Side-chain changes in a minibinder against USG-1 protein homolog

The target is the USG-1 protein homolog (usg) from Azotobacter vinelandii.

Target sequence: MSPAIDIAIVGATGTVGAAIVEILEERDFPVGQLHLLASPASAGKSVSFKGRNLRVKSIEAFDFAQVRLVFFAAGQAVTRQYASQARAAGCMLVDLSGALPLQQAPRVVAEVNPQVLEKLEAPCQVTSPASQVVALALALAPLRPLVRWRHLGVTACLPVSSLGREGVAELARQTTELLNGRPPKPRFFDRQIAFNLLGRVGDSDTAGHTGLERRLVEESRQVLDAPELKISVTCLMAPVFFGDSLSLAVQASQAIDPSAVRAALERAPGLELIEPDDCPTVIGDAVGQDVAYVGRVRTGVDDACELDLWIASDNVRKGSALNAVQLAELLIKQGR

Starting binder sequence: SEDELMYLIYRFMRIWFIAFKLMRQGDKEGAIKKLEEAKKIFEEIKRLDPSNPEIKELVKKIDELIEEVKRGDPNALEKVEELLTELYEIFWELMNS

Co-folded model of the target and the binder:
């Protein structure tokens, strides 16, 4: 029996932070004291945990010496601001923002590279990678031994919930405006998102790549243990509320056997292969699930060395909160 | 606020789809838990528009659905789909009020 551990959740009022609280309860995580932290503007709200109401506290006044484990489920700026304090207090850190350097807080997907956790020096710092990386790694890791990869192409369709409450509210409001015959008034996005696609998420650098696109490249290489892999990424904002949908194209140096690929995917942990004549969707398949769903597995139209597949995944649960809790479970199992 | 209402509707709809998936999987206990969560969110929405009689009636229908799931009623899945249409209508009215 693992001893109870005192925990802080930074960003507890956000969608992902709330999911962490729920999953800690569902999985009967050995929680001692649970401290729910948010900005001063969000402090004072109540969150249910194991039949009790916990009051959300301001992070500004919080003493991290009270806890041994911290989930950073807010934005990158918050992690940058408070991670050093938490580490100096001796806390294990599970960051979901990606603000910590790859060398300091390696990216780990519980079913893919859990052995990385065994090598961490105390106090342990680990990052649950971008939700799209969690999804793609679950599907691609089982395929790594089958054939030598030359290139990976990724198109990631992101939901507005990946941008938080404001993204959700604006998609809903623009949709209502348009269906009532009124012109939409963008407030959060710089243009119409309802009934549209935005082929870029965030600002581009001088070479034309967004921070998120670069993050997906770097994190995928680390999680897949493939530093040489060439990766092309486009992240687009889809007019959907929740769930990641990804198109993956793998270019190999030799012909790919689709039967071997399907067999590997059927055995893969954290993943469900859908029927060959179907395509997974977030709403129909992935929402609320502990696995990512993969389908449309096929070789290229004119290229037996290309493999194409589609992934649907819950960006809040498996892609974020669940993977983070699984990392914490693995750390505790190590006696940390 | 209008943004808070939209966010509550989003949370409700997400949980509703989770409950539906769990019912299709035969996970009775998980589905009941999610339906109870959905009801709590709907009670929050009710506070934002407390005089709406359709909201009161829908809470009763969610309670009835929960009892049907507990009993293992074979028609429970069809009723989730039927309630979805009513939910869309109510949410549409709330978003336009």
């Amino acid at each position: 029996m693992s001893p109870a551990i005192d925990i802080a959740i930074v960003g507890a009022t956000g969608t992902v932070g709330a999911a962490i609280v729920e999953i800690l309860e569902e999985r009967d995580f050995p929680v001692g004291q649970l401290h729910l932290l948010a900005s001063p503007a969000s402090a004072g709200k109540s969150v249910s945990f194991k039949g009790r109401n916990l009051r959300v506290k301001s992070i500004e006044a919080f003493d991290f010496a009270q806890v041994r484990l911290v989930f950073f489920a807010a934005g990158q700026a918050v992690t940058r601001q408070y991670a050093s304090q938490a580490r100096a207090a001796g806390c294990m850190l599970v960051d979901l923002s990606g603000a910590l350097p790859l060398q300091q807080a390696p990216r780990v997907v519980a079913e893919v590279n859990p052995q990385v956790l065994e090598k961490l020096e105390a106090p342990c710092q680990v990052t649950s990678p971008a939700s799209q990386v969690v999804a793609l790694a679950l599907a691609l890791a089982p395929l790594r031994p089958l054939v030598r990869w030359r290139h990976l192409g990724v198109t990631a369709c992101l939901p507005v919930s990946s941008l938080g409450r404001e993204g959700v509210a604006e998609l809903a409001r623009q949709t209502t405006e348009l269906l009532n015959g009124r012109p939409p008034k963008p407030r959060f996005f710089d243009r119409q998102i309802a009934f549209n696609l935005l082929g870029r998420v965030g600002d581009s650098d001088t070479a034309g790549h967004t921070g998120l696109e670069r993050r997906l490249v770097e994190e995928s290489r680390q999680v897949l243990d493939a530093p040489e892999l060439k990766i092309s990424v486009t992240c687009l904002m889809a007019p959907v509320f929740f769930g990641d949908s990804l198109s993956l194209a793998v270019q190999a140096s030799q012909a790919i056997d689709p039967s071997a690929v399907r067999a590997a995917l059927e055995r893969a942990p954290g993943l469900e292969l859908i029927e060959p004549d179907d395509c997974p969707t977030v709403i129909g398949d992935a929402v609320g699930q502990d696995v990512a769903y993969v389908g449309r597995v096929r070789t290229g139209v004119d290229d037996a060395c290309e493999l194409d597949l589609w992934i649907a995944s819950d960006n809040v649960r498996k892609g974020s909160a669940l993977n983070a809790v699984q990392l914490a479970e693995l750390l505790i199992k190590q006696g940390r | 606020s209008e943004d808070e209402l939209m966010y509550l509707i989003y949370r409700f709809m997400r949980i509703w789809f989770i409950a539906f998936k769990l019912m299709r999987q035969g996970d009775k206990e998980g589905a009941i838990k999610k339906l109870e969560e959905a009801k709590k969110i709907f009670e929050e929405i009710k506070r934002l528009d407390p005089s709406n009689p359709e909201i009161k009636e829908l809470v009763k229908k969610i309670d009835e659905l929960i009892e049907e799931v507990k009993r293992g009623d074979p028609n429970a899945l069809e009723k989730v789909e039927e309630l979805l249409t009513e939910l869309y209508e109510i949410f549409w009215e709330l978003m336009n009020s």

All structures and effects on binding here are computed from a predicted interface, not measured.

Problem: Suppose the starting binder, the first parent, takes Asp3Ile in helix 1. Would that be an upgrade for binding?

Solution: No, it is predicted to be a large downgrade. Asp3 rests against target Ala169, whereas the isoleucine design has no reliably modelled position on the target. The site may need a polar or acidic side chain, though the old contact hardly explains so large a loss. Asp3 stays.

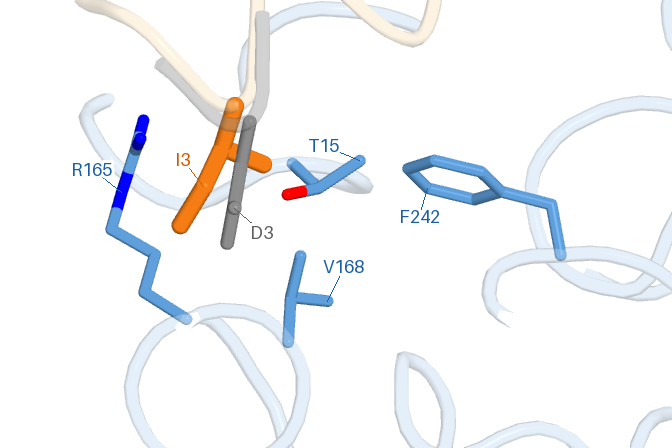
Asp3Ile, with the old binder laid onto the new pose, the old side chain gray, the new one orange, and target Thr15, Arg165, Val168 and Phe242 blue. The close-ups each come from a single predicted structure, whose polar contacts are dashed; the description keeps to bonds found in a majority of the models.

Problem: Is Tyr88Leu, in binder helix 4, an improvement or a regression in binding over the parent?

Solution: A predicted improvement. Tyr88 has no consistent partner, but Leu88 lies against target Ala172 and makes a backbone hydrogen bond with target Thr176. The binder shifts, so its Asp3 leaves Ala169 for salt bridges with target Lys45 and Arg165, though near the like-charged Glu166. Binder Met6 leaves Ala172, and binder Tyr7 loses its hydrogen bond to target Thr15. The smaller leucine may let helix 4 settle better. This design becomes the parent.

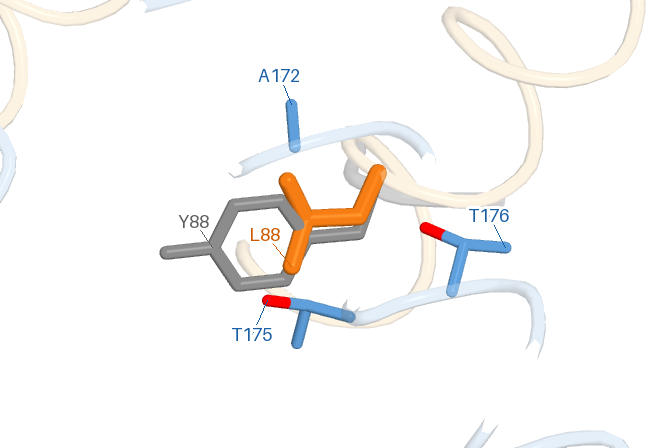
Tyr88Leu near target Ala172, Thr175 and Thr176, with the old binder laid onto the new pose.

Problem: Does Lys21Gln, in binder helix 1, weaken binding?

Solution: No, predicted binding looks unaffected. Lys21 lies along a target loop at Gly284, Asp285 and Gln289, hydrogen bonding to the Asp285 backbone. Glutamine still touches Asp285 and bonds to the backbones of Gly284 and Asp285, which suggests that a neutral donor can stand in for lysine. The parent is kept.

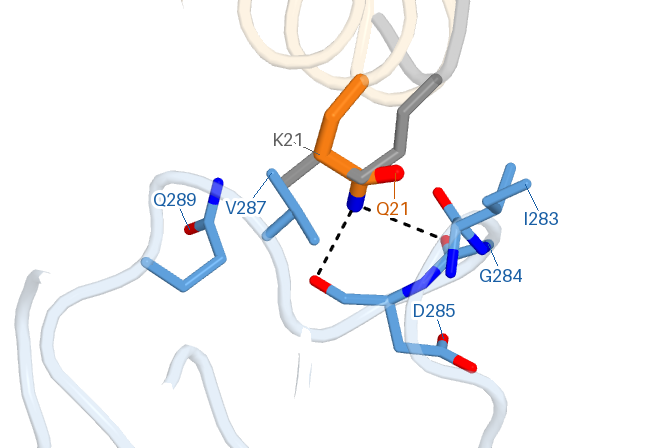
Lys21Gln beside target Gly284, Asp285 and Gln289.

Problem: Suppose the binder takes Lys21His instead. Would that be an upgrade?

Solution: No, the prediction is more of a wash. Histidine stays against target Asp285 and trades lysine's hydrogen bond for bonds to target Gln289 and the Gly284 backbone. Elsewhere, binder Trp92 and Met95 lose touch with target Arg173 and Ala169, respectively. The exchanges seem to balance, and the change is dropped.

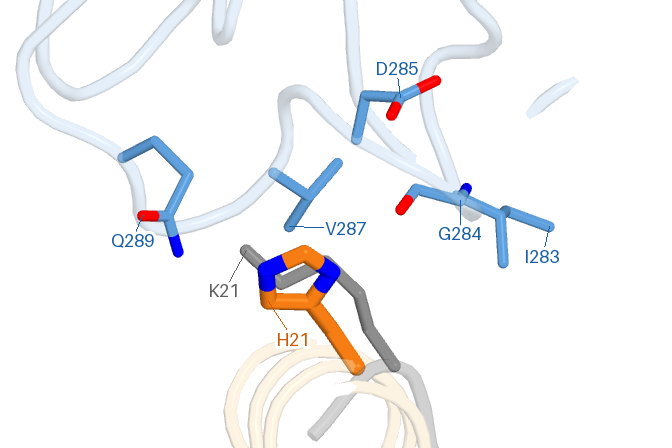
Lys21His beside target Gly284, Asp285 and Gln289.

Problem: In terms of binding, is the Lys21Arg design an improvement or a regression?

Solution: An improvement, as modelled. Arg21 keeps lysine's contacts with target Gly284, Asp285 and Gln289, but hydrogen bonds to the backbone of target Val287. Its long side chain and broad guanidinium group may reach an acceptor that lysine, glutamine and histidine miss. Arg21 is carried forward.

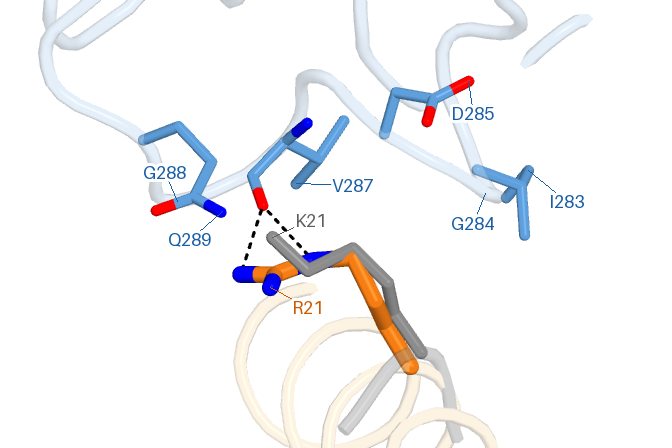
Lys21Arg with target Gly284, Asp285, Val287 and Gln289.

Problem: Does Met95Asp, in binder helix 4, weaken binding?

Solution: Yes, it is predicted to. Met95 sits against target Ala169 and Arg173. Aspartate gives up that packing for salt bridges with target Arg173 and Arg187, while binder Trp92 loses contact with Arg173. Binder Phe91 now reaches target Ala169 and Ala172, and binder Tyr7 reaches target Ala18. Methionine's nonpolar cover is probably worth more than these gains, since charged groups pay to shed water before they pair. Met95 stays.

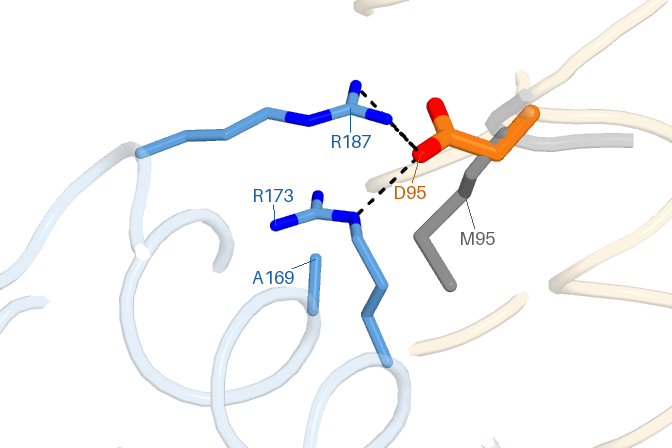
Met95Asp with target Ala169, Arg173 and Arg187.

Problem: Suppose binder helix 4 takes Trp92Tyr and Asn96Asp together. Would that be an upgrade?

Solution: Yes, a slight predicted upgrade. Tyr92 keeps tryptophan's packing against target Arg173, Thr176 and Glu177, without the hydrogen bond to Glu177 or the contact with target Arg182. Residue 96 goes from grazing Arg173 to grazing target Arg187. Binder Glu89 loses its salt bridge to Arg182, and binder Arg14 leaves target Val316. The contacts do not explain the gain, and neither change can be credited alone. Both enter the parent.

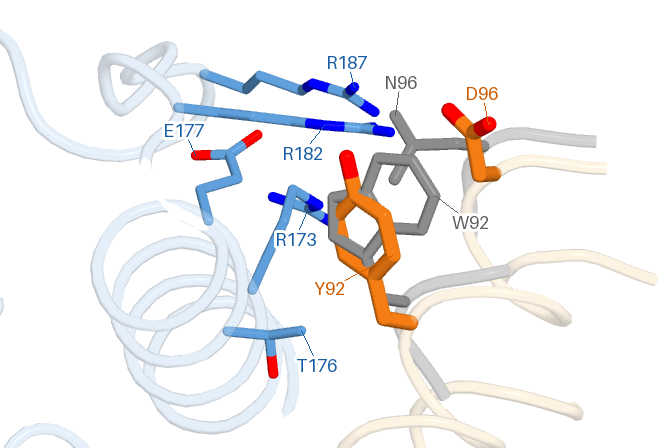
Trp92Tyr and Asn96Asp with target Arg173, Thr176, Glu177, Arg182 and Arg187.

Problem: Is Tyr7Ile, in binder helix 1, an improvement or a regression over the parent?

Solution: A computed regression. Both side chains lean on target Arg165. However, binder Asp3 loses its salt bridge to that arginine and binder Met6 leaves target Glu166 and Ala169, even as contacts with target Val316 and Arg182 return. Isoleucine branches close to the backbone and may unsettle this end of the helix. The change is dropped.

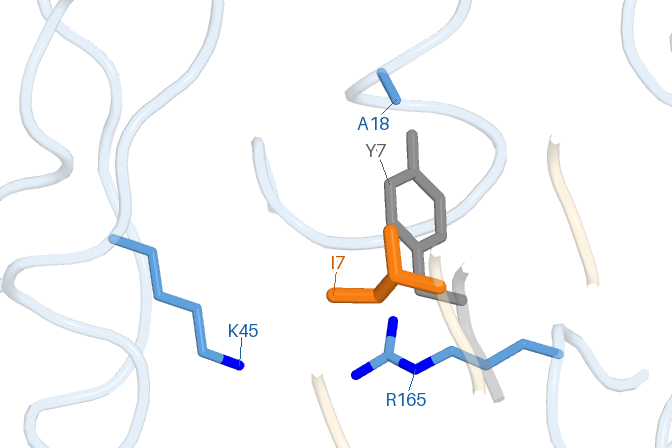
Tyr7Ile with target Ala18, Lys45 and Arg165.

Problem: Does Tyr10Ser, in binder helix 1, weaken binding?

Solution: No, modelled binding is about the same. Tyr10 touches target Thr15, Arg165, Val168 and Phe242. Serine retains Arg165 and Val168 and hydrogen bonds to Thr15, though both it and binder Met13 lose Phe242. The new bond and gains elsewhere, including a salt bridge from binder Glu2 to target Arg187, may offset the missing ring. The parent keeps Tyr10.

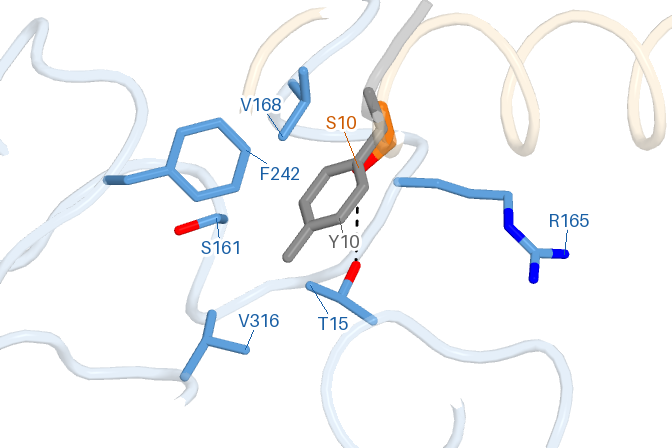
Tyr10Ser among target Thr15, Arg165, Val168 and Phe242.

Problem: Suppose the binder takes Tyr7Leu. Would that be an upgrade for binding?

Solution: No, it is predicted to come out even. Leucine, like tyrosine, rests on target Arg165. Target Lys45 loses its salt bridge with binder Asp3 but meets binder Glu4. Farther away, binder Arg14 regains target Val316, while binder Phe17 and Glu89 lose target Ile283 and Asn180, respectively. An aromatic ring appears dispensable at position 7. The parent stands.

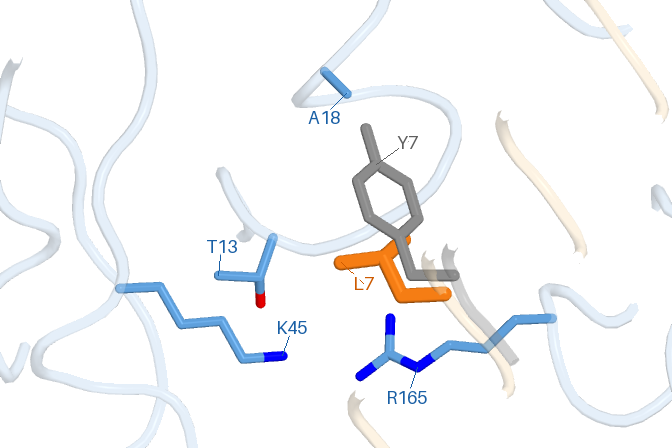
Tyr7Leu with target Thr13, Ala18, Lys45 and Arg165.

Problem: In terms of binding, is the Tyr7Met design an improvement or a regression?

Solution: The prediction is an improvement. Met7 keeps the contact with target Arg165 and adds target Thr15. Its flexible, unbranched chain may fit a space that isoleucine, leucine and the parent's tyrosine do not. This design becomes the parent.

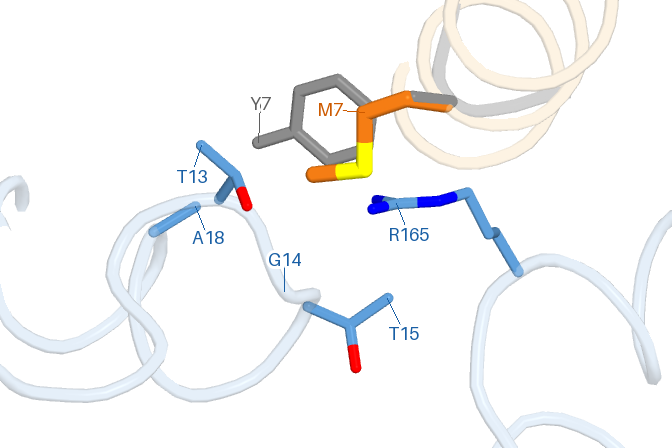
Tyr7Met with target Thr13, Gly14, Thr15, Ala18 and Arg165.

Problem: Does Phe20Glu, in binder helix 1, weaken binding?

Solution: No, binding is expected to hold steady. Phe20 touches target Ile283, whereas glutamate finds no lasting partner, and the backbone hydrogen bond between binder Leu88 and target Thr176 disappears. The Ile283 contact therefore seems to contribute little. The parent retains Phe20.

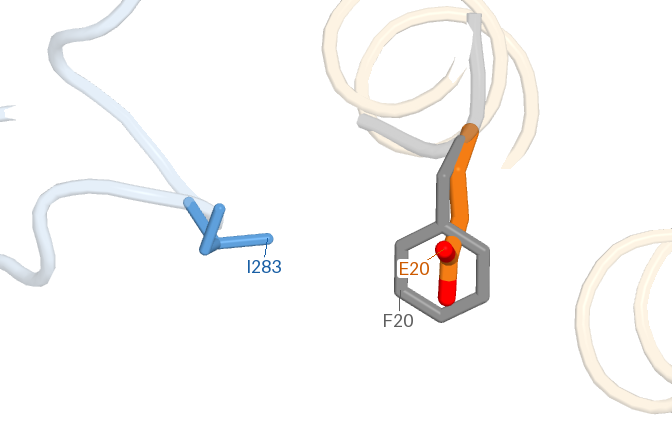
Phe20Glu beside target Ile283.

Problem: Suppose binder helix 1 takes Met13Ala. Would that be an upgrade?

Solution: No, a large downgrade is predicted. Met13 lies against target Phe241 and Phe242, while alanine reaches only Phe242. Binder Ile18 also comes away from target Val287 and Gly288, and binder Phe20 from target Ile283. Shortening the side chain probably leaves a gap at the aromatic patch and loosens the neighboring packing. Met13 stays.

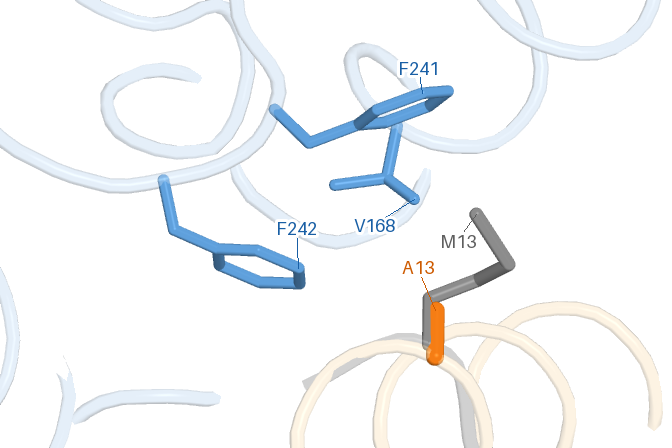
Met13Ala with target Val168, Phe241 and Phe242.

Problem: Is Arg14Leu, in binder helix 1, an improvement or a regression over the parent?

Solution: A large regression in predicted binding. Arg14 runs along target Phe242 and Val316 and forms a salt bridge with target Asp314. With leucine, the binder cannot be placed with any certainty. Leucine offers nonpolar surface but lacks arginine's reach and charge, so the lost salt bridge is a likely cause. Arg14 stays.

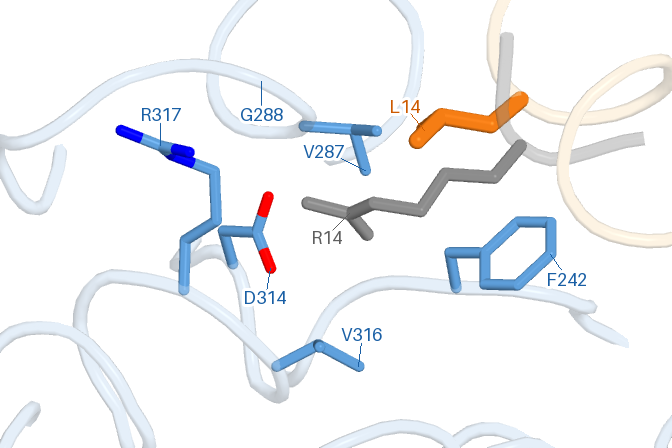
Arg14Leu with target Phe242, Asp314, Val316 and Arg317.

The best design overall carries Tyr7Met, Lys21Arg, Tyr88Leu, Trp92Tyr and Asn96Asp. It is predicted to bind far better than the starting binder, with a confidently modelled interface.

Final binder sequence: SEDELMMLIYRFMRIWFIAFRLMRQGDKEGAIKKLEEAKKIFEEIKRLDPSNPEIKELVKKIDELIEEVKRGDPNALEKVEELLTELLEIFYELMDS

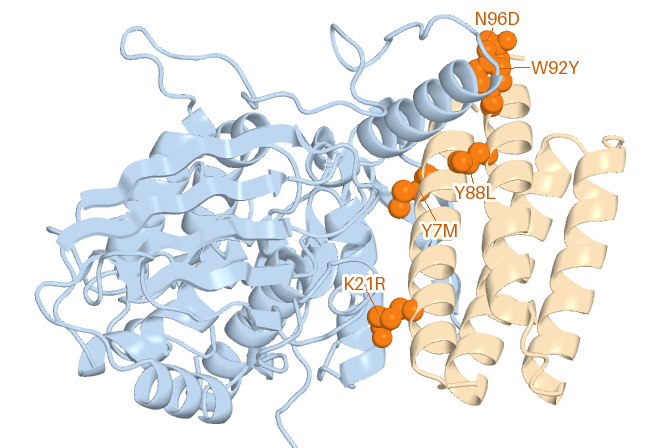
The whole final complex, with the target pale blue, the binder pale orange and the side chains that differ from the start as orange spheres.

Against this target, the predictions favor a binder whose helix 1 carries most of the interface. They favor aspartate at position 3 near target Lys45 and Arg165, flexible methionine at 7 against target Thr15 and Arg165, and a long nonpolar side chain at 13 over target Phe241 and Phe242. Arginine suits both position 14, where it pairs with target Asp314, and position 21, where it reaches the backbone of target Val287. On helix 4, they favor leucine at 88 and methionine at 95 against the target helix that bears Ala169 and Ala172, with a slight preference for Tyr92 and Asp96 together.

Binder positions 10 and 20 look more forgiving, accepting serine and glutamate, respectively. The predictions argue against isoleucine at 3 or 7, alanine at 13, leucine at 14, and trading methionine's packing at 95 for aspartate's salt bridges.